Nanobody design review: edits against a DUF1971 domain-containing protein

The target is a DUF1971 domain-containing protein from Bradyrhizobium sp., and the sequence used may be one domain of it.

Target sequence: MNEQSELWQAIPPGLPADVVAYGRTPDFTPQTLPAAFKSAHTTKSGVWGLIRVLEGRLSYHLELPHEGSKLVSAGETAPIPPNIPHRVAFVEGGRFFVEFFKKRNP

The binder is a nanobody, and its residues are numbered sequentially along the chain shown, not by an antibody scheme.

Starting design: QVQLVESGGGLVQTGDSLRLSCAASGRTLSDYTIGWFRQAPGKERELVAAILWDFGITYYADFAKGRFTISRDNAKNMLYLRMSSLKPEDTAVYYCAAGGMKKNSLSPGDFDYWGQGTQVTVSS

In silico complex, binder last:
Amino acid sequence: MNEQSELWQAIPPGLPADVVAYGRTPDFTPQTLPAAFKSAHTTKSGVWGLIRVLEGRLSYHLELPHEGSKLVSAGETAPIPPNIPHRVAFVEGGRFFVEFFKKRNP
Amino acid sequence: QVQLVESGGGLVQTGDSLRLSCAASGRTLSDYTIGWFRQAPGKERELVAAILWDFGITYYADFAKGRFTISRDNAKNMLYLRMSSLKPEDTAVYYCAAGGMKKNSLSPGDFDYWGQGTQVTVSS
Repeated sequence: MNEQSELWQAIPPGLPADVVAYGRTPDFTPQTLPAAFKSAHTTKSGVWGLIRVLEGRLSYHLELPHEGSKLVSAGETAPIPPNIPHRVAFVEGGRFFVEFFKKRNP
Repeated sequence: QVQLVESGGGLVQTGDSLRLSCAASGRTLSDYTIGWFRQAPGKERELVAAILWDFGITYYADFAKGRFTISRDNAKNMLYLRMSSLKPEDTAVYYCAAGGMKKNSLSPGDFDYWGQGTQVTVSS
């Protein structure tokens, strides 16, 4: 059984083709970012996130046993797979939000 | 149809704490932002705090940070606002409200369902 290969998976390059947007967070700044975002947290089962950085730069990390990190600058995005613990932190001030996606018709 | 009923308001003194409750019914809240607004006499309704129900992601107005905590109990379909270090300027009618998660705005116009409100009065 090879569950460990999925546990080592880096941040995916993009969202699955069969998901559609259905919601988003408010914009977050260093002053408004909830403390919970700086520690491990997950999305909901079956729900992908897409980090959208509007200003500055964000560090985004998957938690162990997953291995992955990415610096996400203004104008860039990064996907958050379902049920994967992760954390984020501002590197250079800024502003971002997370857009939520689920399967079009499950 | 989401129905919202607030409770827990009352008269308290400066420095006191108070917990407001909002009972939600009618449908699941999974795709909703739920929040607390307040309106003092002669002022516009303003956001206090909000939570994205399924995700637990919170947002606070500046005046609420460090003093107020929004939380929810998913099993009971209850939203809470714990208010501490209350001041006379916190005197207002507090409303529970629900709206979709499709906008970055948390203004009153983005919320479709409202409770009738509960009065909080903070004496000096």

Every structure and every outcome described here was computed from predicted interfaces; none has been measured, and whether any of these designs binds is unknown.

In the starting model the nanobody sat on strand residues Y22, G23, R24 and F100 of the target, the loop running from T25 through F28, and nearby residues including F37, K44 and V47. CDR2 supplied much of the surface. L52 lay against T25 and F100, F55 against V47 and F100, I57 against F28 and F37, and Y59 against P26 and T32, while D54 formed a salt bridge with K44. From CDR1, D31 paired with the target's K102. In CDR3, M101 packed on Y22 and shared a backbone hydrogen bond with R24, N104 leaned on R24, and L106 covered P26. The framework residue K65 reached the backbone of Q31. Each trial below changed two binder residues in the best design so far.

Trial 1 combined Y59M in CDR2 with S107A in CDR3. Y59 packed on the target's P26 and T32, whereas S107 had no steady contact with the target. The pair ranked level with the starting design, which remained the best design so far. M59 kept P26 but gave up T32, and I57 picked up P34. Methionine still offers a nonpolar surface to proline, which may be why little changed.

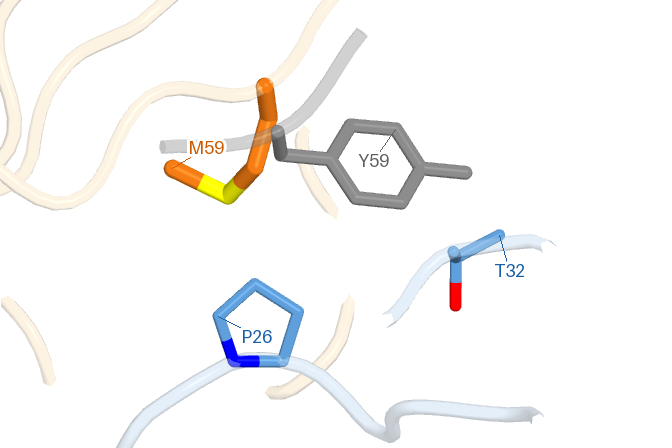
Close-up of Y59M near the target's P26 and T32, with the old side chain in gray, the new one in orange and the target's residues in blue. Each close-up shows one of several predicted models, with close polar atoms joined by dashes; the text follows the consensus of the predictions, so the two can differ.

Trial 2 tested K102L and K103G, neighbors in CDR3. The binder's K102 had only light contact with Y22 and R24, and K103 grazed R24. This variant was a poorer predicted binder, so the starting design stayed in place. The model gave no reliable placement for either new residue, so the contacts cannot explain the drop. One possibility is that glycine left the loop more flexible, but the two substitutions were not separated.

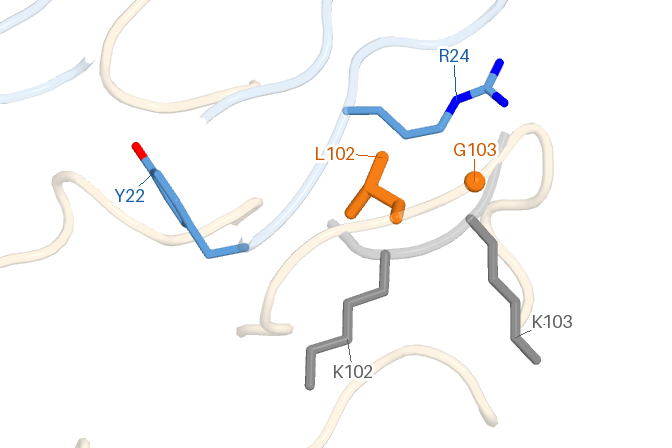
Close-up of K102L and K103G in the binder, with the target's Y22 and R24.

Trial 3 brought together F55L in CDR2 and N104G in CDR3. F55 packed on V47 and F100, and N104 on R24. The double variant underperformed in silico, and the starting design was kept. Neither new residue could be placed with confidence. Leucine is nonpolar but lacks the aromatic ring, and glycine has no side chain to lay against R24; either loss could have contributed.

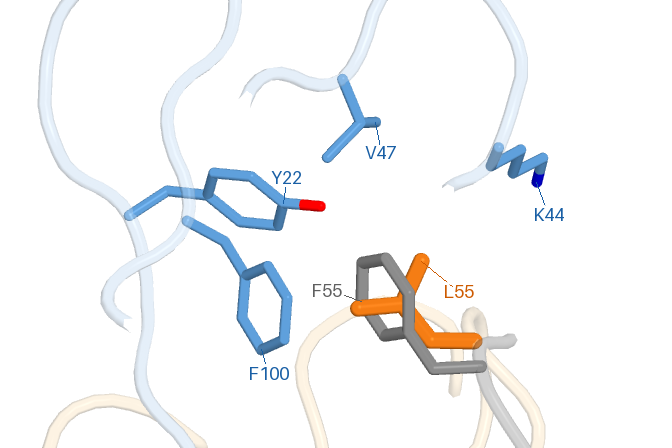
Close-up of F55L, with the target's Y22, K44, V47 and F100.

Trial 4 paired F55I with Y59M, both in CDR2. As before, F55 covered V47 and F100, while Y59 touched P26 and T32. The modelled interaction became far stronger, and this variant became the best design so far. I55 kept F100 without V47, and M59 packed on P26 and F28. In CDR3, M101 gained G23 and F100, and N104 formed a backbone hydrogen bond with D27. Since Y59M had made little difference beside F55, the isoleucine probably mattered, at least in combination with M59; its smaller side chain may have let CDR3 settle closer.

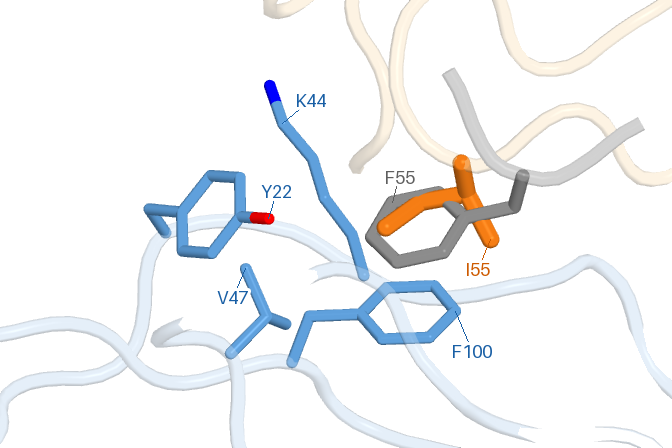
Close-up of F55I, with the target's Y22, K44, V47 and F100.

Trial 5 introduced two large aromatics into CDR2, L52Y and D54W. L52 packed on T25 and F100; D54 packed on K44 and held a salt bridge with it. The result ranked far lower than the trial 4 design, which was retained. The binder shifted on the target. Y52 now met P26, and W54 spread over T43, K44, V47 and F100, but M59 lost P26 and M101 lost G23 and F100. The likely cost was the extra bulk together with the loss of the charge pair.

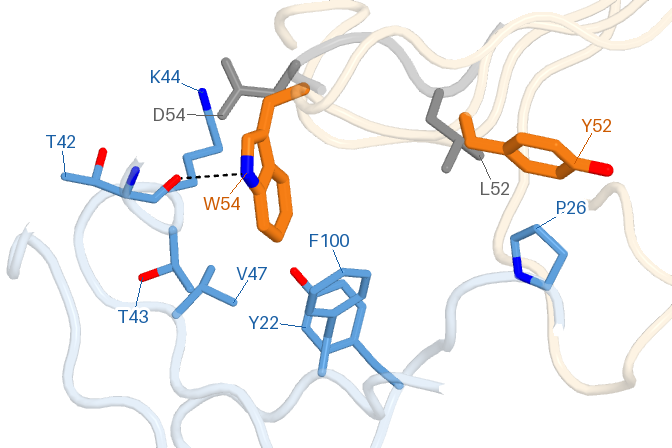
Close-up of L52Y and D54W, with the old binder laid onto the new pose and the target's Y22, P26, T42, T43, K44, V47 and F100 drawn.

Trial 6 joined I55V in CDR2 with S105G in CDR3. I55 rested on F100, and S105 came only lightly near P26. Predicted binding weakened greatly, and the trial 4 design held its place. The contacts do not account for this: V55 still packed on F100, D54 gained packing and a hydrogen bond with Y22, and I57 reached F100. Valine is slightly smaller and glycine more flexible, so either might have contributed.

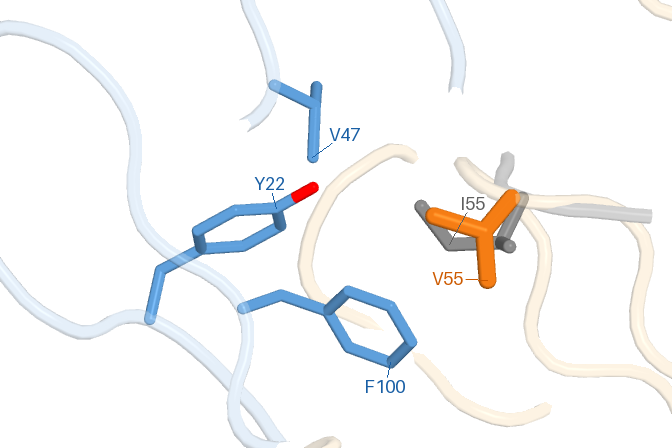
Close-up of I55V, with the target's Y22, V47 and F100.

Trial 7 combined D31Y in CDR1 with T58I in CDR2. D31 formed a salt bridge with the target's K102, and T58 only brushed P34. The variant was predicted to bind about as well as the trial 4 design, which was not replaced. Y31 packed on Y22 and the target's K102, I58 stayed at the edge of P34, and the salt bridge between D54 and K44 disappeared. Aromatic packing may have made up for the lost charge pairing.

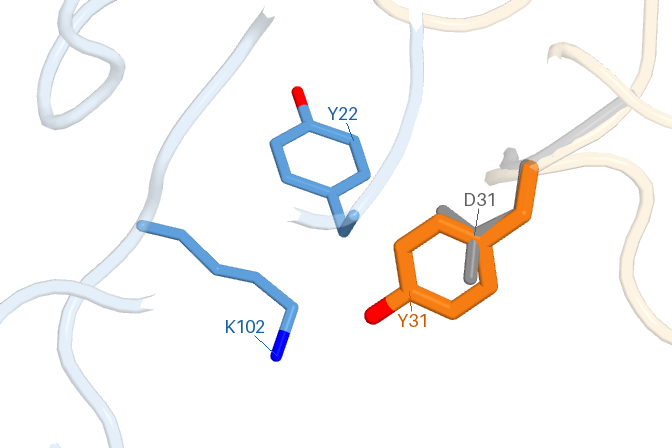
Close-up of D31Y, with the target's Y22 and K102.

Trial 8 changed M59 in CDR2 and L106 in CDR3, as M59A and L106Y. M59 packed on P26 and F28, and L106 also lay on P26. The pair was a far poorer predicted binder, and the trial 4 design was kept. No dependable position emerged for either new residue. Alanine is much shorter than methionine and probably left P26 and F28 less covered, though the tyrosine may share the blame.

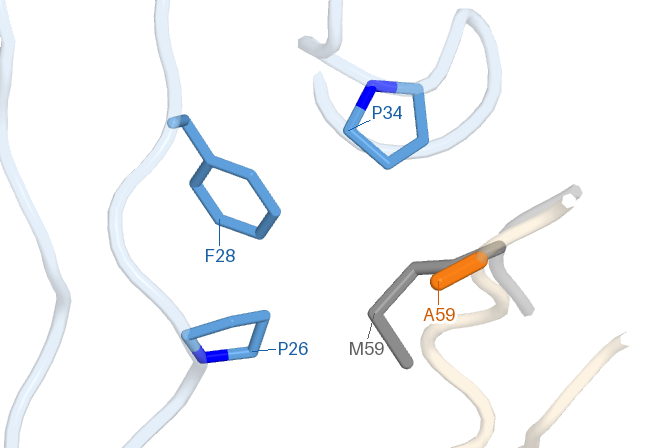
Close-up of M59A, with the target's P26, F28 and P34.

Trial 9 placed T58V beside M59E in CDR2. T58 had a marginal contact with P34, while M59 covered P26 and F28. This combination ranked far lower, leaving the trial 4 design as the best. The model again offered no trustworthy arrangement of the new side chains. A negative charge is poorly suited to a nonpolar patch of proline and phenylalanine, which makes M59E the more likely problem, although T58V was not tested apart from it.

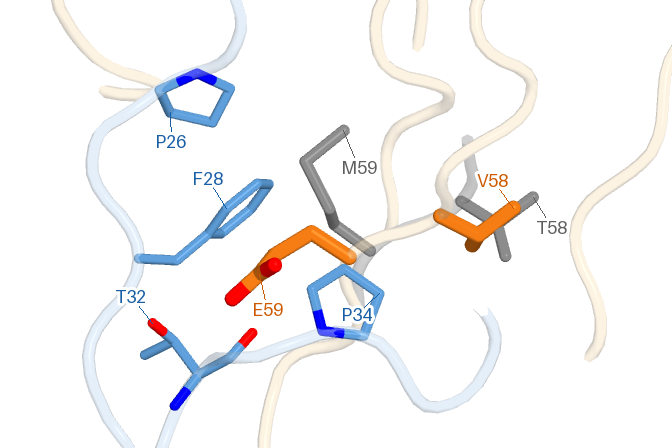
Close-up of T58V and M59E, with the variant laid onto the earlier design's pose and the target's P26, F28, T32 and P34 drawn.

Trial 10 matched L52I in CDR2 with D110E in CDR3. L52 packed on T25 and F100, and D110 had no steady target contact. The variant outperformed the trial 4 design in silico and became the best design so far. I52 held the same neighbors, D54 gained a hydrogen bond to Y22, and E110 remained off the target. The changed shape of the side chain at 52 may have suited this spot, but the substitutions came together, so the credit is unsettled.

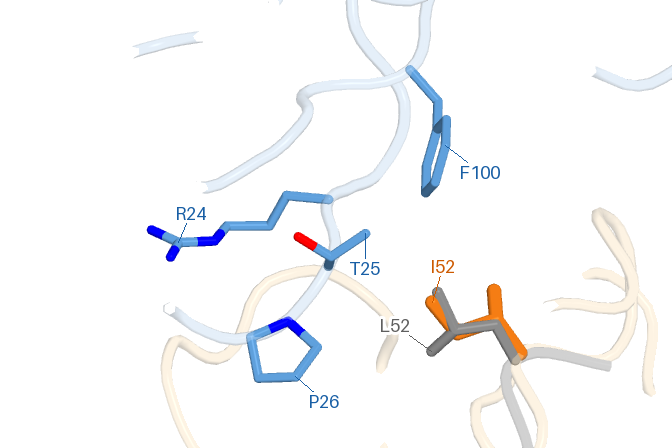
Close-up of L52I, with the target's R24, T25, P26 and F100.

Trial 11 put glutamine at two CDR3 positions, K102Q and N104Q. The binder's K102 lightly touched Y22, G23 and R24, and N104 shared a backbone hydrogen bond with D27. Predicted binding weakened, and the trial 10 design was retained. On paper the contacts improved: the Q102 side chain bonded to the backbone of Y22, and Q104 packed on R24 while keeping the backbone bond to D27. They therefore leave the lower rank unexplained.

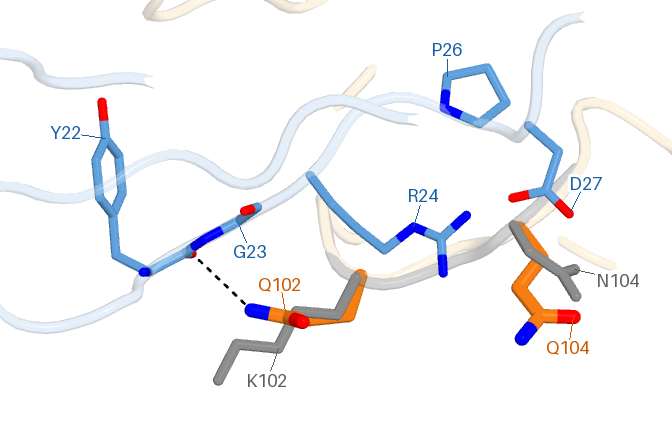
Close-up of K102Q and N104Q, with the target's Y22, G23, R24, P26 and D27.

Trial 12 altered two CDR2 isoleucines, as I55A and I57L. In the trial 10 design I55 packed on V47 and F100, and I57 on F37 and F100. The double variant ranked far lower, so the trial 10 design stood. Neither new side chain had a confident placement. Alanine is too small to cover what isoleucine covered, a likely loss at 55; the part played by I57L cannot be told.

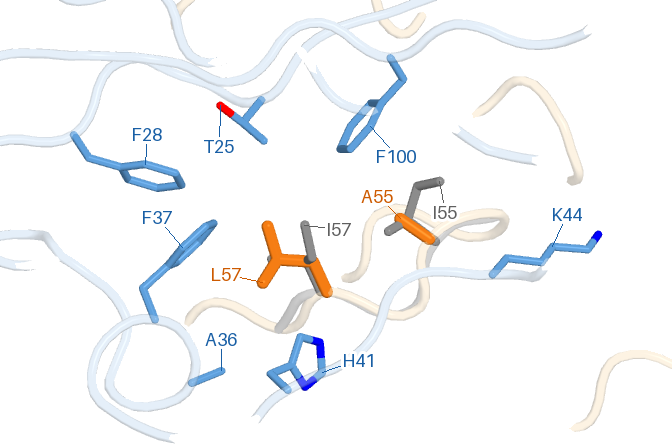
Close-up of I55A and I57L, with the target's T25, F28, A36, F37, H41, K44 and F100.

Trial 13 restored the starting residues at two CDR2 positions through I52L and M59Y. I52 packed on T25 and F100, and M59 on P26 and F28. The modelled interaction became much weaker, and the trial 10 design stayed in front. The new residues could not be placed reliably. Both replacements are bulky enough to make contact, so a poorer match of shape is a reasonable guess, but their effects cannot be divided.

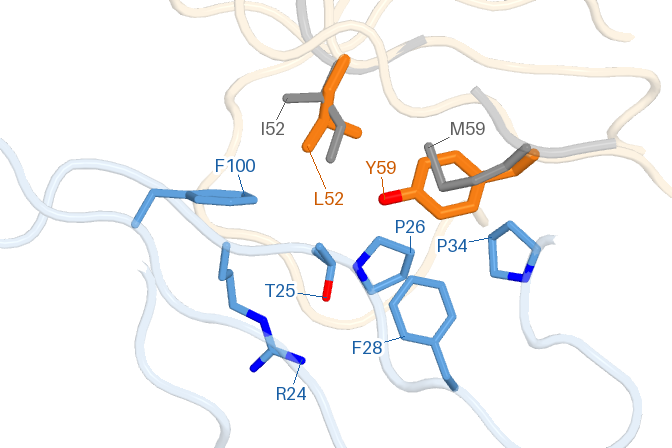
Close-up of I52L and M59Y, with the target's R24, T25, P26, F28, P34 and F100.

Trial 14 coupled M59Y in CDR2 with M101N in CDR3. M59 covered P26 and F28; M101 packed on G23 and F100 and shared a backbone hydrogen bond with R24. The variant underperformed by a wide margin in silico, and the trial 10 design was carried on. No clear position was found for Y59 or N101. Asparagine is polar and shorter than methionine, so it probably suited the surface of F100 less well, with M59Y a possible contributor.

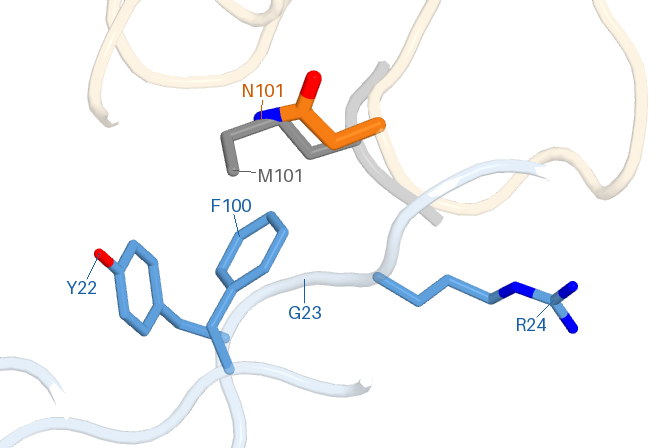
Close-up of M101N, with the target's Y22, G23, R24 and F100.

Trial 15 enlarged two side chains, with I55Y in CDR2 and L106W in CDR3. I55 packed on V47 and F100, and L106 on P26. The result was a far poorer predicted binder, and the trial 10 design remained the best. The pose shifted. Y55 packed on F37, H41, T43, H86, V98 and F100 and hydrogen-bonded to H41 and H86. S30 and D54 formed hydrogen bonds with K44, and D31 paired with the target's K102. W106 stayed on P26, but M59 lost P26 and F28, and N104 lost its bond to D27. The bulkier residues probably displaced the earlier fit, and the new contacts did not compensate.

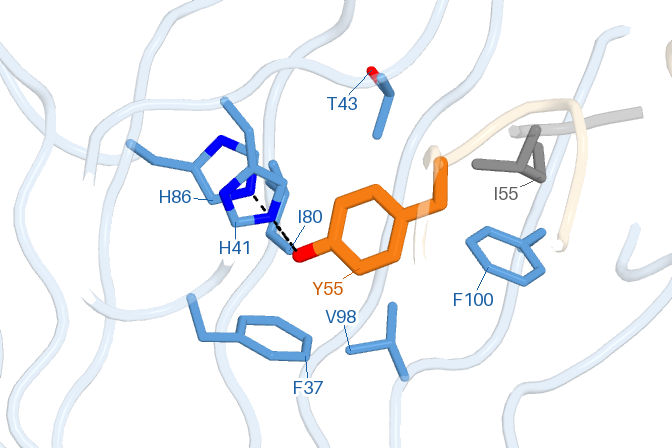
Close-up of I55Y, with the target's F37, H41, T43, I80, H86, V98 and F100.

Trial 16 combined T58R in CDR2 with G99M in CDR3. T58 hardly reached P34, and G99 had no steady target contact. The pair ranked higher than the trial 10 design and became the best design so far. The contacts say little about why: R58 still only skimmed P34, and M99 did not settle on the target. The benefit may be indirect, and it cannot be assigned to either residue.

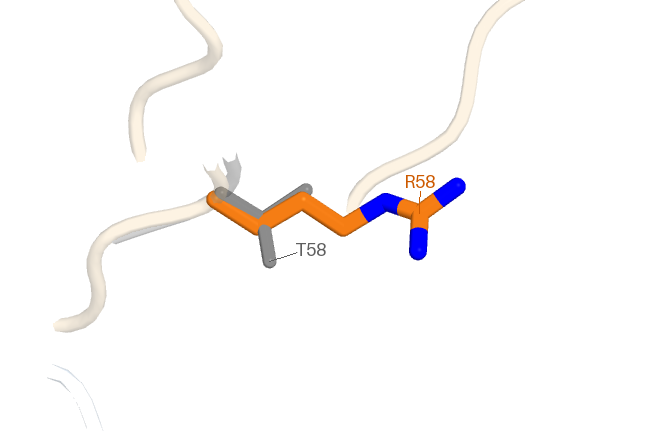
Close-up of T58R, where no target residue is close enough to be drawn.

Trial 17 substituted two CDR2 residues, I55M and R58Y. I55 packed on V47 and F100, and R58 lay at the margin of P34. Predicted binding fell steeply, and the trial 16 design was kept. M55 touched T43 and K44 as well as V47 and F100, Y58 remained marginal, and M101 lost Y22. Methionine is more flexible than isoleucine, so holding it in place may have cost more than its wider contact returned; R58Y could also have hurt.

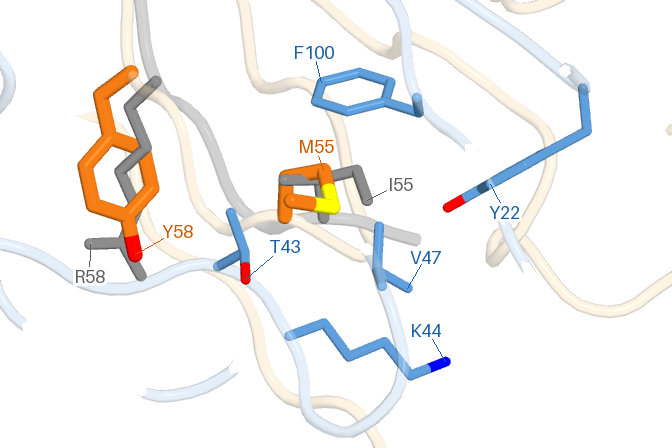
Close-up of I55M and R58Y, with the target's Y22, T43, K44, V47 and F100.

Trial 18 returned two positions to their starting residues, with I55F in CDR2 and M99G in CDR3. I55 packed on V47 and F100, while M99 had no steady target contact. The variant ranked far lower, and the trial 16 design was not displaced. F55 covered K44, V47 and F100, and I57 gained P34 but lost F100. D54 lost its hydrogen bond to Y22, and G99 remained clear of the target. The larger ring may have disturbed its neighbors, though the loss of M99 could also have counted.

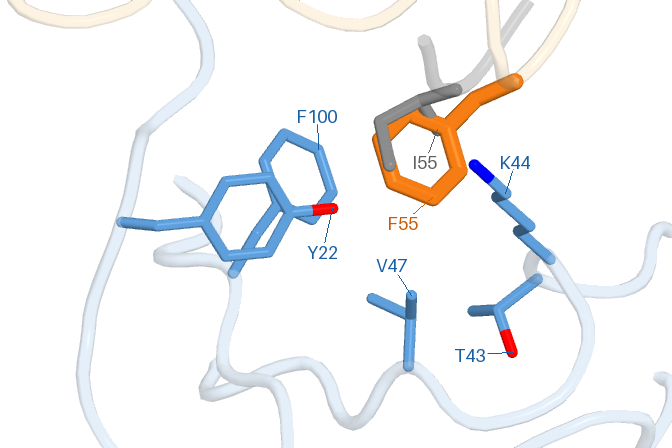
Close-up of I55F, with the target's Y22, T43, K44, V47 and F100.

The best design overall was therefore the one from trial 16, which carried I52, I55, R58, M59, M99 and E110 and was predicted to bind far more strongly than the starting design.

Final design: QVQLVESGGGLVQTGDSLRLSCAASGRTLSDYTIGWFRQAPGKERELVAAIIWDIGIRMYADFAKGRFTISRDNAKNMLYLRMSSLKPEDTAVYYCAAMGMKKNSLSPGEFDYWGQGTQVTVSS

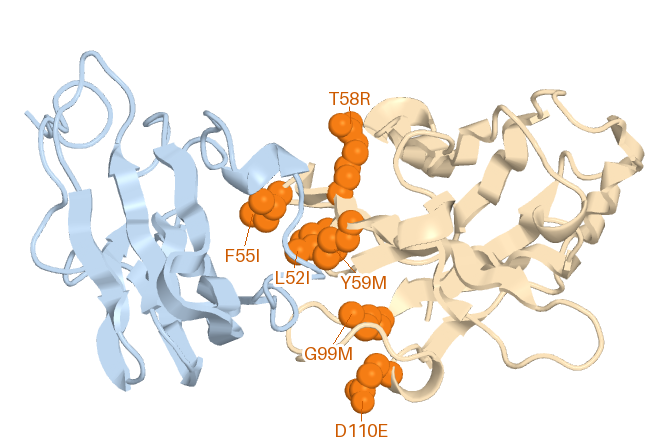
The whole final complex, with the target in pale blue, the binder in pale orange and the side chains that differ from the start shown as orange spheres.

What this target seems to want is a compact, nonpolar CDR2 surface around F100, with CDR3 anchored beside it. At 55, the predictions favored isoleucine, packed on V47 and F100. Leucine, valine, alanine, tyrosine, methionine and phenylalanine all came in lower-ranked variants, though always alongside another change. Some of them made more contacts than isoleucine, so wider contact alone was a poor guide. At 52, isoleucine against T25 and F100 was favored over leucine, and tyrosine appeared in a variant whose pose shifted; these too were paired tests. I57 packed on F37 and F100, and its one replacement, leucine, was tested only with I55A, so keeping isoleucine is the cautious choice.

At 59, the predictions favored methionine over P26 and F28, but its value seemed to depend on its surroundings, since it changed little beside F55. Alanine and glutamate there accompanied large losses, which fits a need for a side chain that is long and uncharged. D54 is best kept acidic, where it can pair with K44 and bond to Y22. D31 looks more tolerant, as tyrosine there cost nothing clear.

In CDR3, the predictions favored keeping M101 on Y22, G23 and F100, N104 beside D27 and L106 on P26. They also favored leaving K102 and K103 alone, although the contacts do not show why. R58, M99 and E110 arrived in favored designs without firm contacts of their own, so they are worth keeping but not worth treating as proven. Above all, the predictions advise against crowding this site with large aromatics, placing charge over P26 and F28, or trimming the side chains that cover F100.